Redesigning a nanobody against FixU

The target is the bacterial protein FixU.

Target sequence: MKAMIRRSGVGLSIYMSKKDVEEPVVAVENEDLWGGFILVRNGWLLGLPDLPQGTRLPITVEAMKQPDQD

Starting nanobody binder, numbered sequentially rather than by an antibody scheme: EVQLVESGGGLVQPGRSLTLSCAASGFTFSDYSMTWYRQAPGKQRELVAFIRDDLALYADSVKGRFTISRDNAKNSIYLQMNSLRPEDTALYYCAATKNRGSIGESSIKYWGQGTQVTVSS

Modelled complex:
């Protein structure tokens, strides 16, 4: 899914334009984000593309949502 | 009977360290993702750290200071808390879920009772 990652007043958030939803990021795998997973407050675990360290925000990327069912 | 039992909490001075443990029983431990949550008085419960297999995630407020680890042979997870601050004061909960993609608080199947951590001068 397309997601814009940006810095808000209290931290990182993601905006998902197709759903018109913005949610805070509540946990990360990598401090620099890229190539790792993030956890959104709505409970979604999203995989981020492997972008260079220091990539500036905001940026729109293709994030991979993990399957909901086990 | 499923049990999650937290231990290792206490009163410590700022800048000190603590290790929390959570012992699990009554379910197939290796099938579950494990989470530490915390709740300070008057605040919403928040995720601190999550572990599944080789994947660990941390809240921004603790990243670089806290480390989650897992020992499947002992059916246990641990939280190493370094450089503790007064704002880390909370009741810390161990939690378990089998969900893979939607791993928020509503997906938690089992909760522990919590262990208190107090960071104060």

Every structure and outcome here comes from comparing computed models, not from measurement.

Problem: Can Ala56Tyr+Ile103Phe be regarded as beneficial for predicted engagement of the target?

Solution: No, it is highly detrimental. In the starting design, our first parent sequence, Ala56 in CDR2 only grazes the target, while Ile103 in CDR3 rests against target Leu39 and Leu45. The variant has no reliable bound position, perhaps because the aromatic rings need more room.

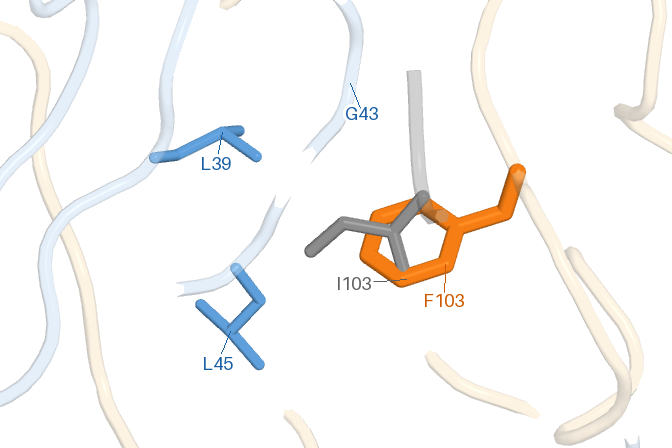
Ile103Phe overlaid on the parent's pose near target Leu39, Gly43 and Leu45, with the old side chain gray, the new one orange and target residues blue. These views use one predicted model apiece and draw its polar contacts as dashes; the description keeps to bonds found in a majority of the models.

Problem: Could Leu55Ile+Leu57Tyr give the binder a tighter predicted hold?

Solution: No, a much looser one. Binder Leu55 lies against target Glu29 and Phe37, and binder Leu57 covers a largely hydrophobic patch including Phe37, Leu39 and Leu45. The variant cannot be placed confidently, suggesting that altered branching or a bulky phenol fits poorly.

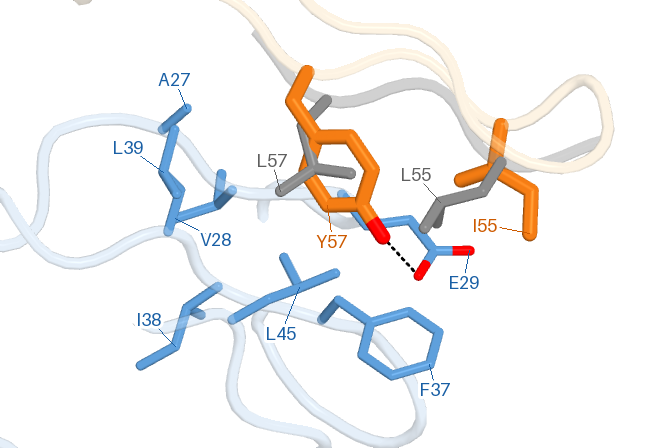
Leu55Ile+Leu57Tyr beside target Glu29, Phe37, Leu39 and Leu45.

Problem: Where does Ala56Tyr+Leu57Lys stand relative to the parent sequence in predicted binding?

Solution: Far behind, with no dependable pose. Lysine would bring a charge onto the greasy patch under binder Leu57, a plausible cost, though the tyrosine may contribute.

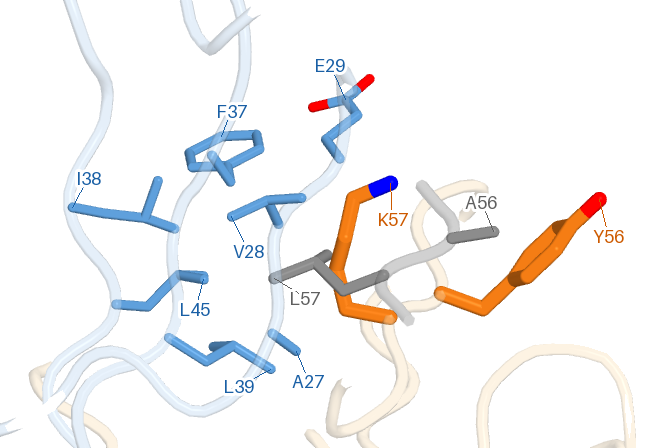
Ala56Tyr+Leu57Lys beside target Val28, Glu29, Phe37 and Leu39.

Problem: True or false: Leu55Trp+Asn99Phe is predicted to bind less tightly than the parent sequence.

Solution: True, much less tightly, and its placement is uncertain. Binder Asn99 only brushes target Asp70, so crowding by tryptophan at target Glu29 and Phe37 is a tempting but unproven explanation.

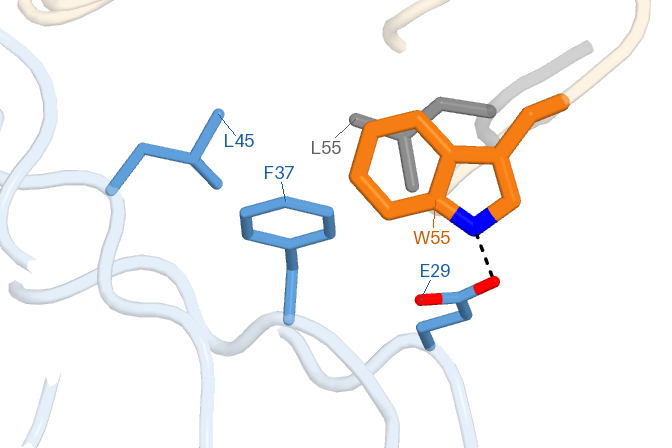
Leu55Trp beside target Glu29, Phe37 and Leu45.

Problem: With Leu57Tyr+Gly101Ile, is modelled binding tightened or loosened?

Solution: Greatly loosened, by the look of it, and no convincing complex forms. Binder Gly101 makes backbone hydrogen bonds with target Leu45 and Pro67. A branched residue could strain that pairing, while tyrosine could disturb the leucine's packing.

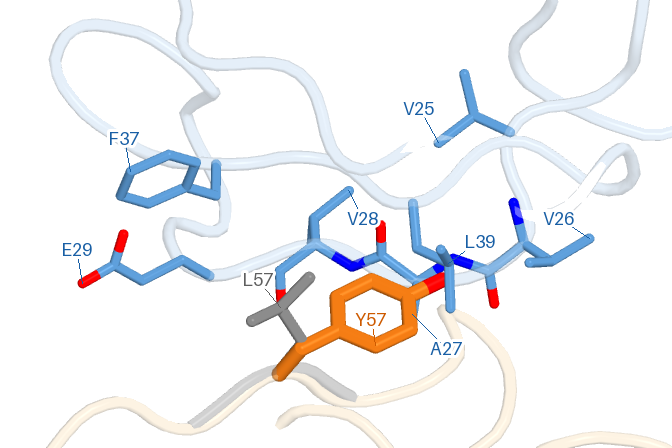
Leu57Tyr overlaid on the parent's pose near target Ala27, Phe37 and Leu39.

Problem: What happens to predicted affinity when Leu57Arg+Ser102Lys is introduced?

Solution: It falls sharply. Binder Ser102 hydrogen-bonds to target Asp68, so lysine looks like a natural partner for that acid. Yet no trustworthy pose emerges, possibly because arginine is costly to bury at binder position 57.

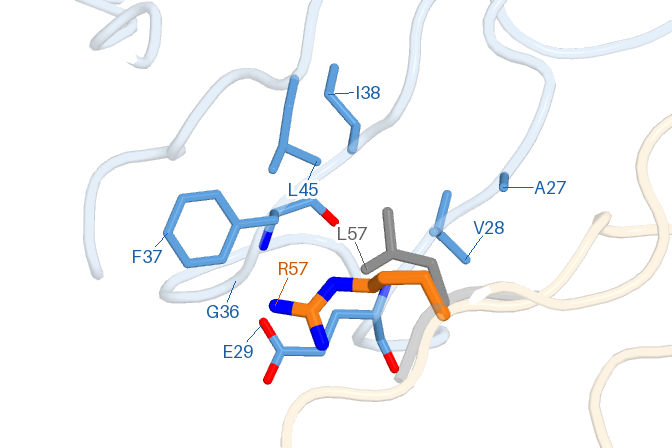
Leu57Arg overlaid on the parent's pose near target Glu29, Phe37 and Leu45.

Problem: Can Leu57Met+Asn99Ser be regarded as beneficial for predicted engagement?

Solution: No, it is detrimental, and the pose is unresolved. Serine replaces a marginal contact, while methionine stays hydrophobic but may lack the shape that suits target Phe37 and Leu39.

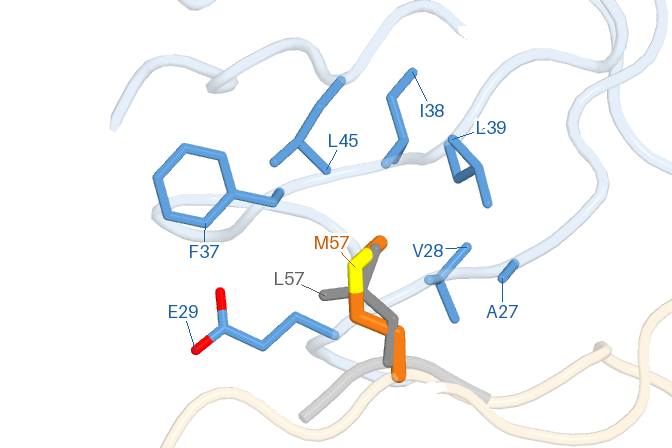
Leu57Met beside target Phe37, Leu39 and Leu45.

Problem: Could Leu57Met+Asn99His give a tighter hold in the model?

Solution: No, a looser hold, again without a reliable pose. The repeat casts suspicion on losing binder Leu57's packing, although methionine is never tested alone.

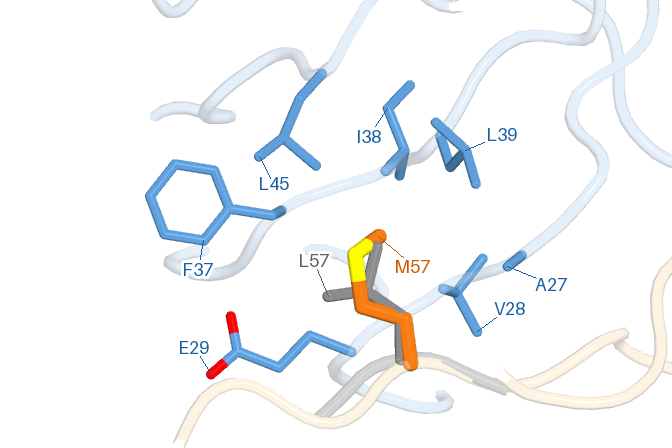
Leu57Met beside target Ala27, Val28 and Phe37.

Problem: Where does Tyr58Phe+Ser102Asp stand against the parent sequence in predicted binding?

Solution: Far ahead, and it becomes the parent sequence. Binder Tyr58's backbone bond with target Val28 disappears, and Phe58 only skims Val26 and Ala27. Where binder Ser102 hydrogen-bonded to target Asp68, Asp102 does so through its backbone and also leans on target Trp44. Binder Arg100 gains contact with target Gln66, while binder Ile103 leaves Leu45. The new packing may outweigh having two aspartates close together, but neither substitution can claim sole credit.

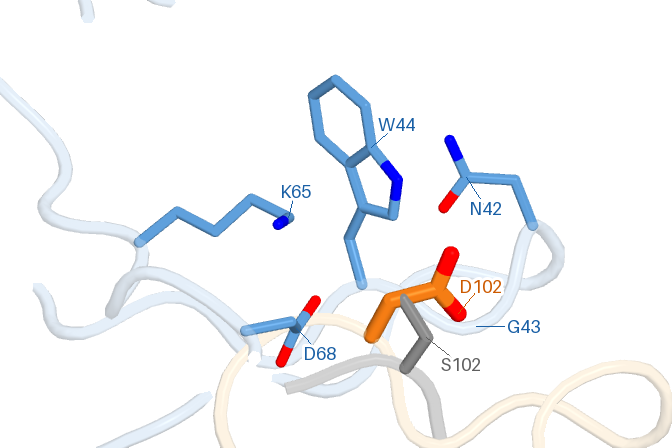
Ser102Asp beside target Trp44, Lys65 and Asp68.

Problem: True or false: Asn99Leu+Gly104Ser is expected to bind less tightly than the new parent sequence.

Solution: True, by a wide margin. Binder Asn99 now touches target Asp68, and binder Gly104 pairs with the backbone of target Gly43. The variant has no settled placement, perhaps because the loop needs glycine's flexibility or leucine suits the acid poorly.

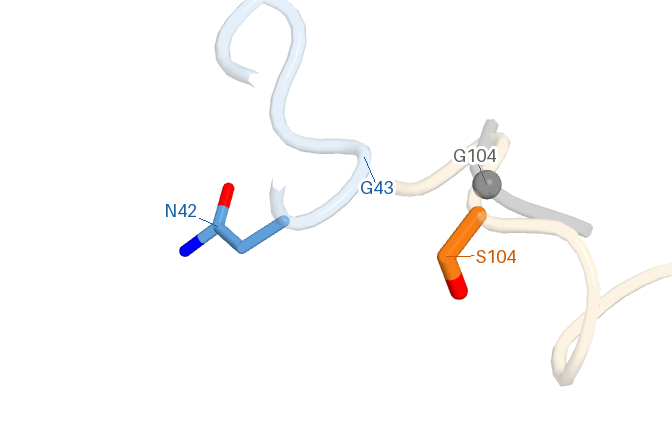
Gly104Ser beside target Asn42 and Gly43.

Problem: With Phe58Ile+Ile103Val, is predicted binding tightened or loosened?

Solution: Tightened, by the look of it, and both substitutions join the parent sequence. Binder position 58 still hardly meets the target. Val103 keeps the backbone bond to target Gly43 but gives up isoleucine's contact with Leu39. Binder Leu57 loses touch with target Val28, while binder Asp60 gains a backbone bond with target Val26. Smaller side chains may let the backbones settle together.

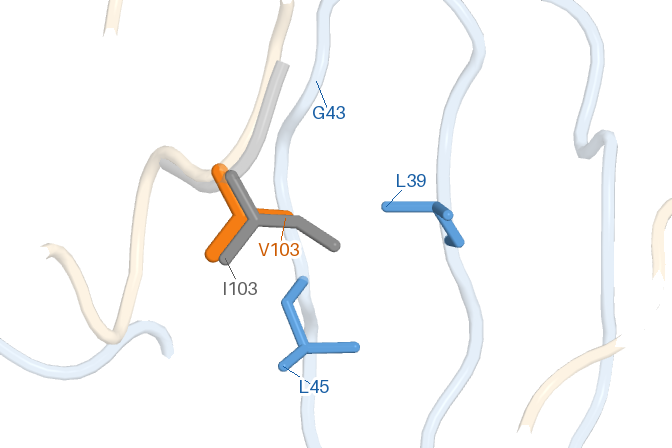
Ile103Val beside target Leu39, Gly43 and Leu45.

Problem: What happens to computed affinity with Gly101Ala+Val103Gln?

Solution: It falls steeply. Ala101 loses glycine's backbone bonds to target Leu45 and Asp68, Gln103 loses the bond to target Gly43, and binder Arg100 releases target Gln66. These side chains appear to unsettle the backbone pairing of CDR3.

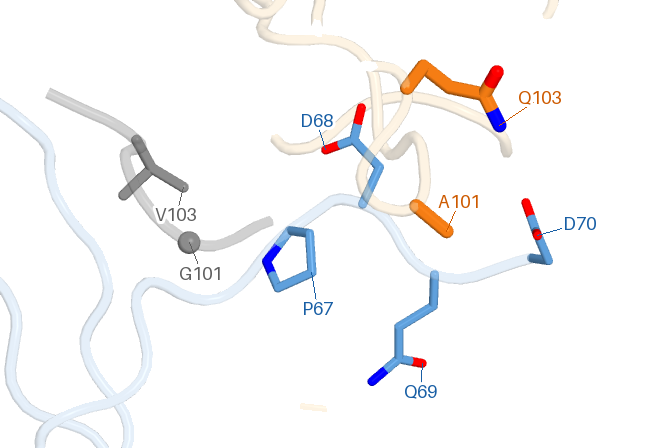
Gly101Ala+Val103Gln near target Pro67 and Asp68, with the parent overlaid on the new pose.

Problem: Can Arg52Asn+Leu55Asn be regarded as beneficial for modelled engagement?

Solution: No, it is strongly detrimental. The shorter Asn52 loses arginine's hydrogen bond to target Gln66. Asn55 still meets target Phe37 and hydrogen-bonds to Glu29, but loses leucine's contact with Leu45. The new polar bond apparently cannot repay the lost reach and hydrophobic cover.

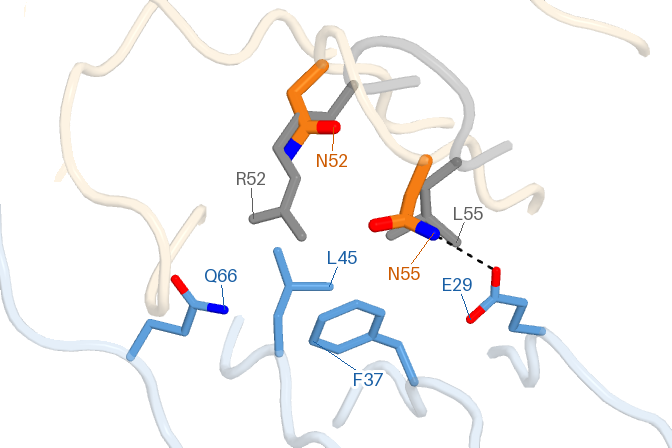
Arg52Asn+Leu55Asn beside target Glu29, Phe37, Leu45 and Gln66.

Problem: Could Phe50Met+Gly101Ile give a tighter predicted hold?

Solution: No, a far looser one. Both positions keep their contacts with target Leu45, and Ile101 adds packing against Lys65 and Gln66. However, hydrogen bonds from binder positions 101 and 100 to target Asp68 and Gln66, respectively, vanish, suggesting that the bulk displaces useful polar contacts.

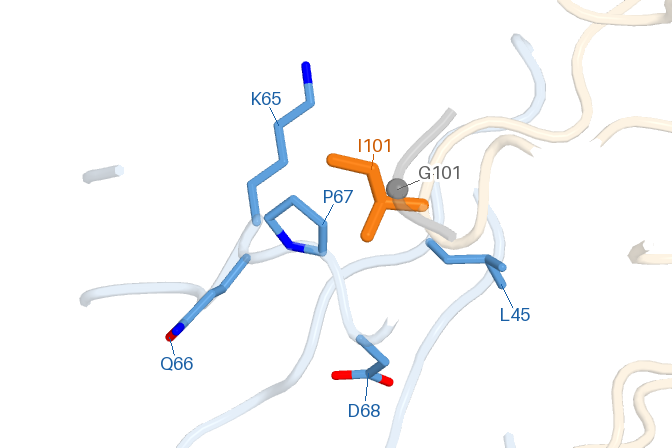
Gly101Ile beside target Leu45, Lys65, Gln66 and Asp68.

Problem: Where does Leu57Arg+Ala59Val stand relative to the parent sequence in computed binding?

Solution: Far behind, without a credible pose. Binder Leu57 sits against target Glu29 and Leu39, and the nearby acid seems insufficient to accommodate arginine. Valine may also crowd target Val26 and Ala27, which alanine only grazes.

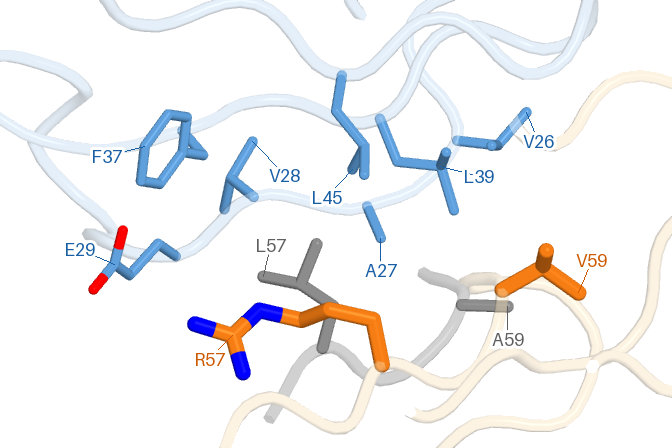
Leu57Arg+Ala59Val beside target Val26, Ala27, Glu29 and Leu39.

Problem: True or false: Arg100Tyr+Asp102Trp is predicted to bind less tightly than the parent sequence.

Solution: True, much less tightly. Trp102 extends its contact beyond target Trp44 to Asn42 and Gly43, but Tyr100 trades arginine's bonds to target Gln66 and Asp68 for a backbone bond to Gln69. Binder Lys63 also loses its salt bridge to target Glu31, and binder Asp60 its bond to target Val26. Extra packing seems a poor exchange for these links.

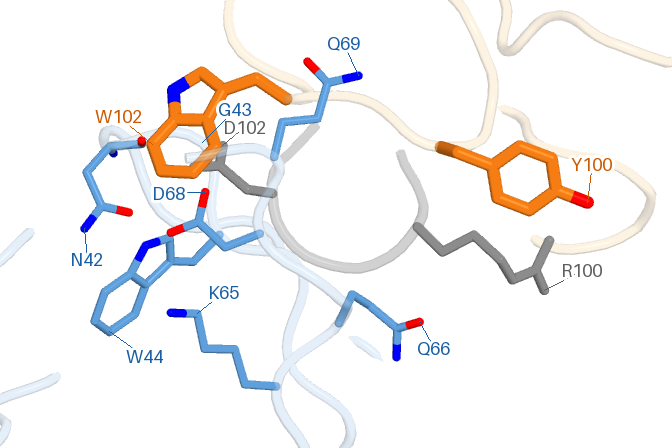
Arg100Tyr+Asp102Trp beside target Trp44, Gln66, Asp68 and Gln69.

Problem: With Ala59Met+Asn99Arg, is modelled binding tightened or loosened?

Solution: Greatly loosened, it appears. Binder Ala59 lies near target Val26 and Ala27, and binder Asn99 hydrogen-bonds to target Asp68. Longer side chains may not fit, but the pose is too uncertain to show why.

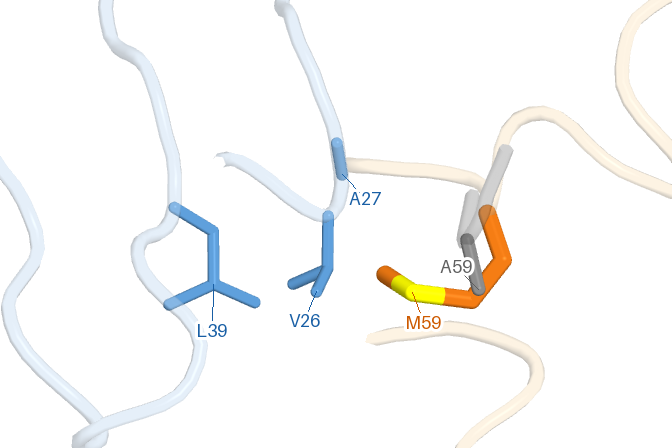
Ala59Met beside target Val26, Ala27 and Leu39.

Problem: What happens to predicted affinity when Leu57Ile+Asp102Asn is introduced?

Solution: It falls a long way. Ile57 touches target Ala27 instead of Glu29 and Leu39. Asn102 stays against target Trp44, but both it and binder Arg100 lose backbone bonds to target Asp68. This trial suggests that branching, charge or both matter even at similar size.

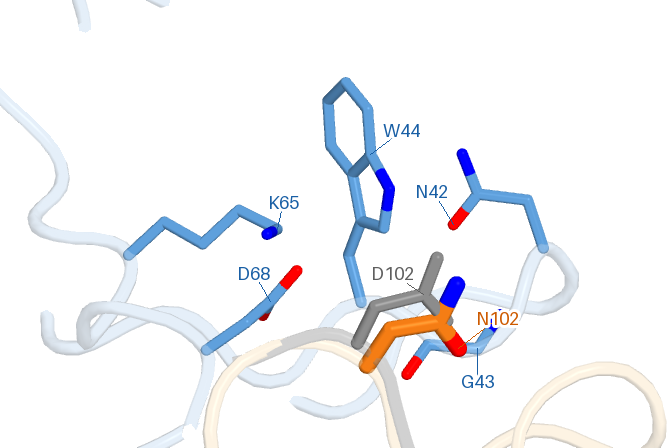
Asp102Asn beside target Trp44, Lys65 and Asp68.

Problem: Can Leu57Trp+Arg100Gly be regarded as beneficial for predicted engagement?

Solution: No, it is very detrimental, leaving no clear bound arrangement. Tryptophan may overfill the space by target Glu29 and Leu39, while glycine removes the side chain that meets target Gln66.

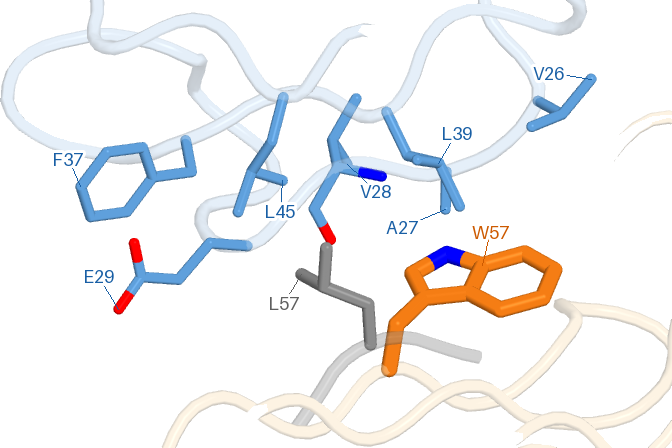
Leu57Trp beside target Glu29, Phe37 and Leu39.

The best design carries Tyr58Ile+Ser102Asp+Ile103Val and is predicted to bind far better than the start, with a confidently modelled interface.

Final sequence: EVQLVESGGGLVQPGRSLTLSCAASGFTFSDYSMTWYRQAPGKQRELVAFIRDDLALIADSVKGRFTISRDNAKNSIYLQMNSLRPEDTALYYCAATKNRGDVGESSIKYWGQGTQVTVSS

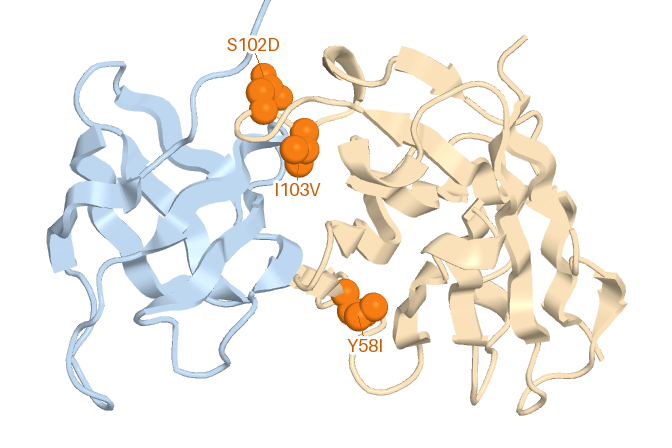
The final complex, with the target pale blue, the binder pale orange and the side chains changed from the start as orange spheres.

The predictions favor leucines at binder positions 55 and 57, covering target Glu29, Phe37, Leu39 and Leu45 with help from binder Leu47 and Phe50. In CDR3 they favor glycines at 101 and 104 and a compact valine at 103, pairing with the backbone of target Gly43 and Leu45, plus aspartate at 102 against target Trp44. Binder position 58 makes little contact and need not be aromatic.

Around that core, the models favor keeping polar links: binder Arg52 and Arg100 to target Gln66, binder Asn99 to target Asp68, binder Lys63 to target Glu31, and the backbone of binder Asp60 to target Val26. They argue against charge or reshaping at binder position 57, replacing Leu55, and enlarging the glycines at 101 and 104. Because every trial pairs substitutions, these preferences for individual positions remain inferences.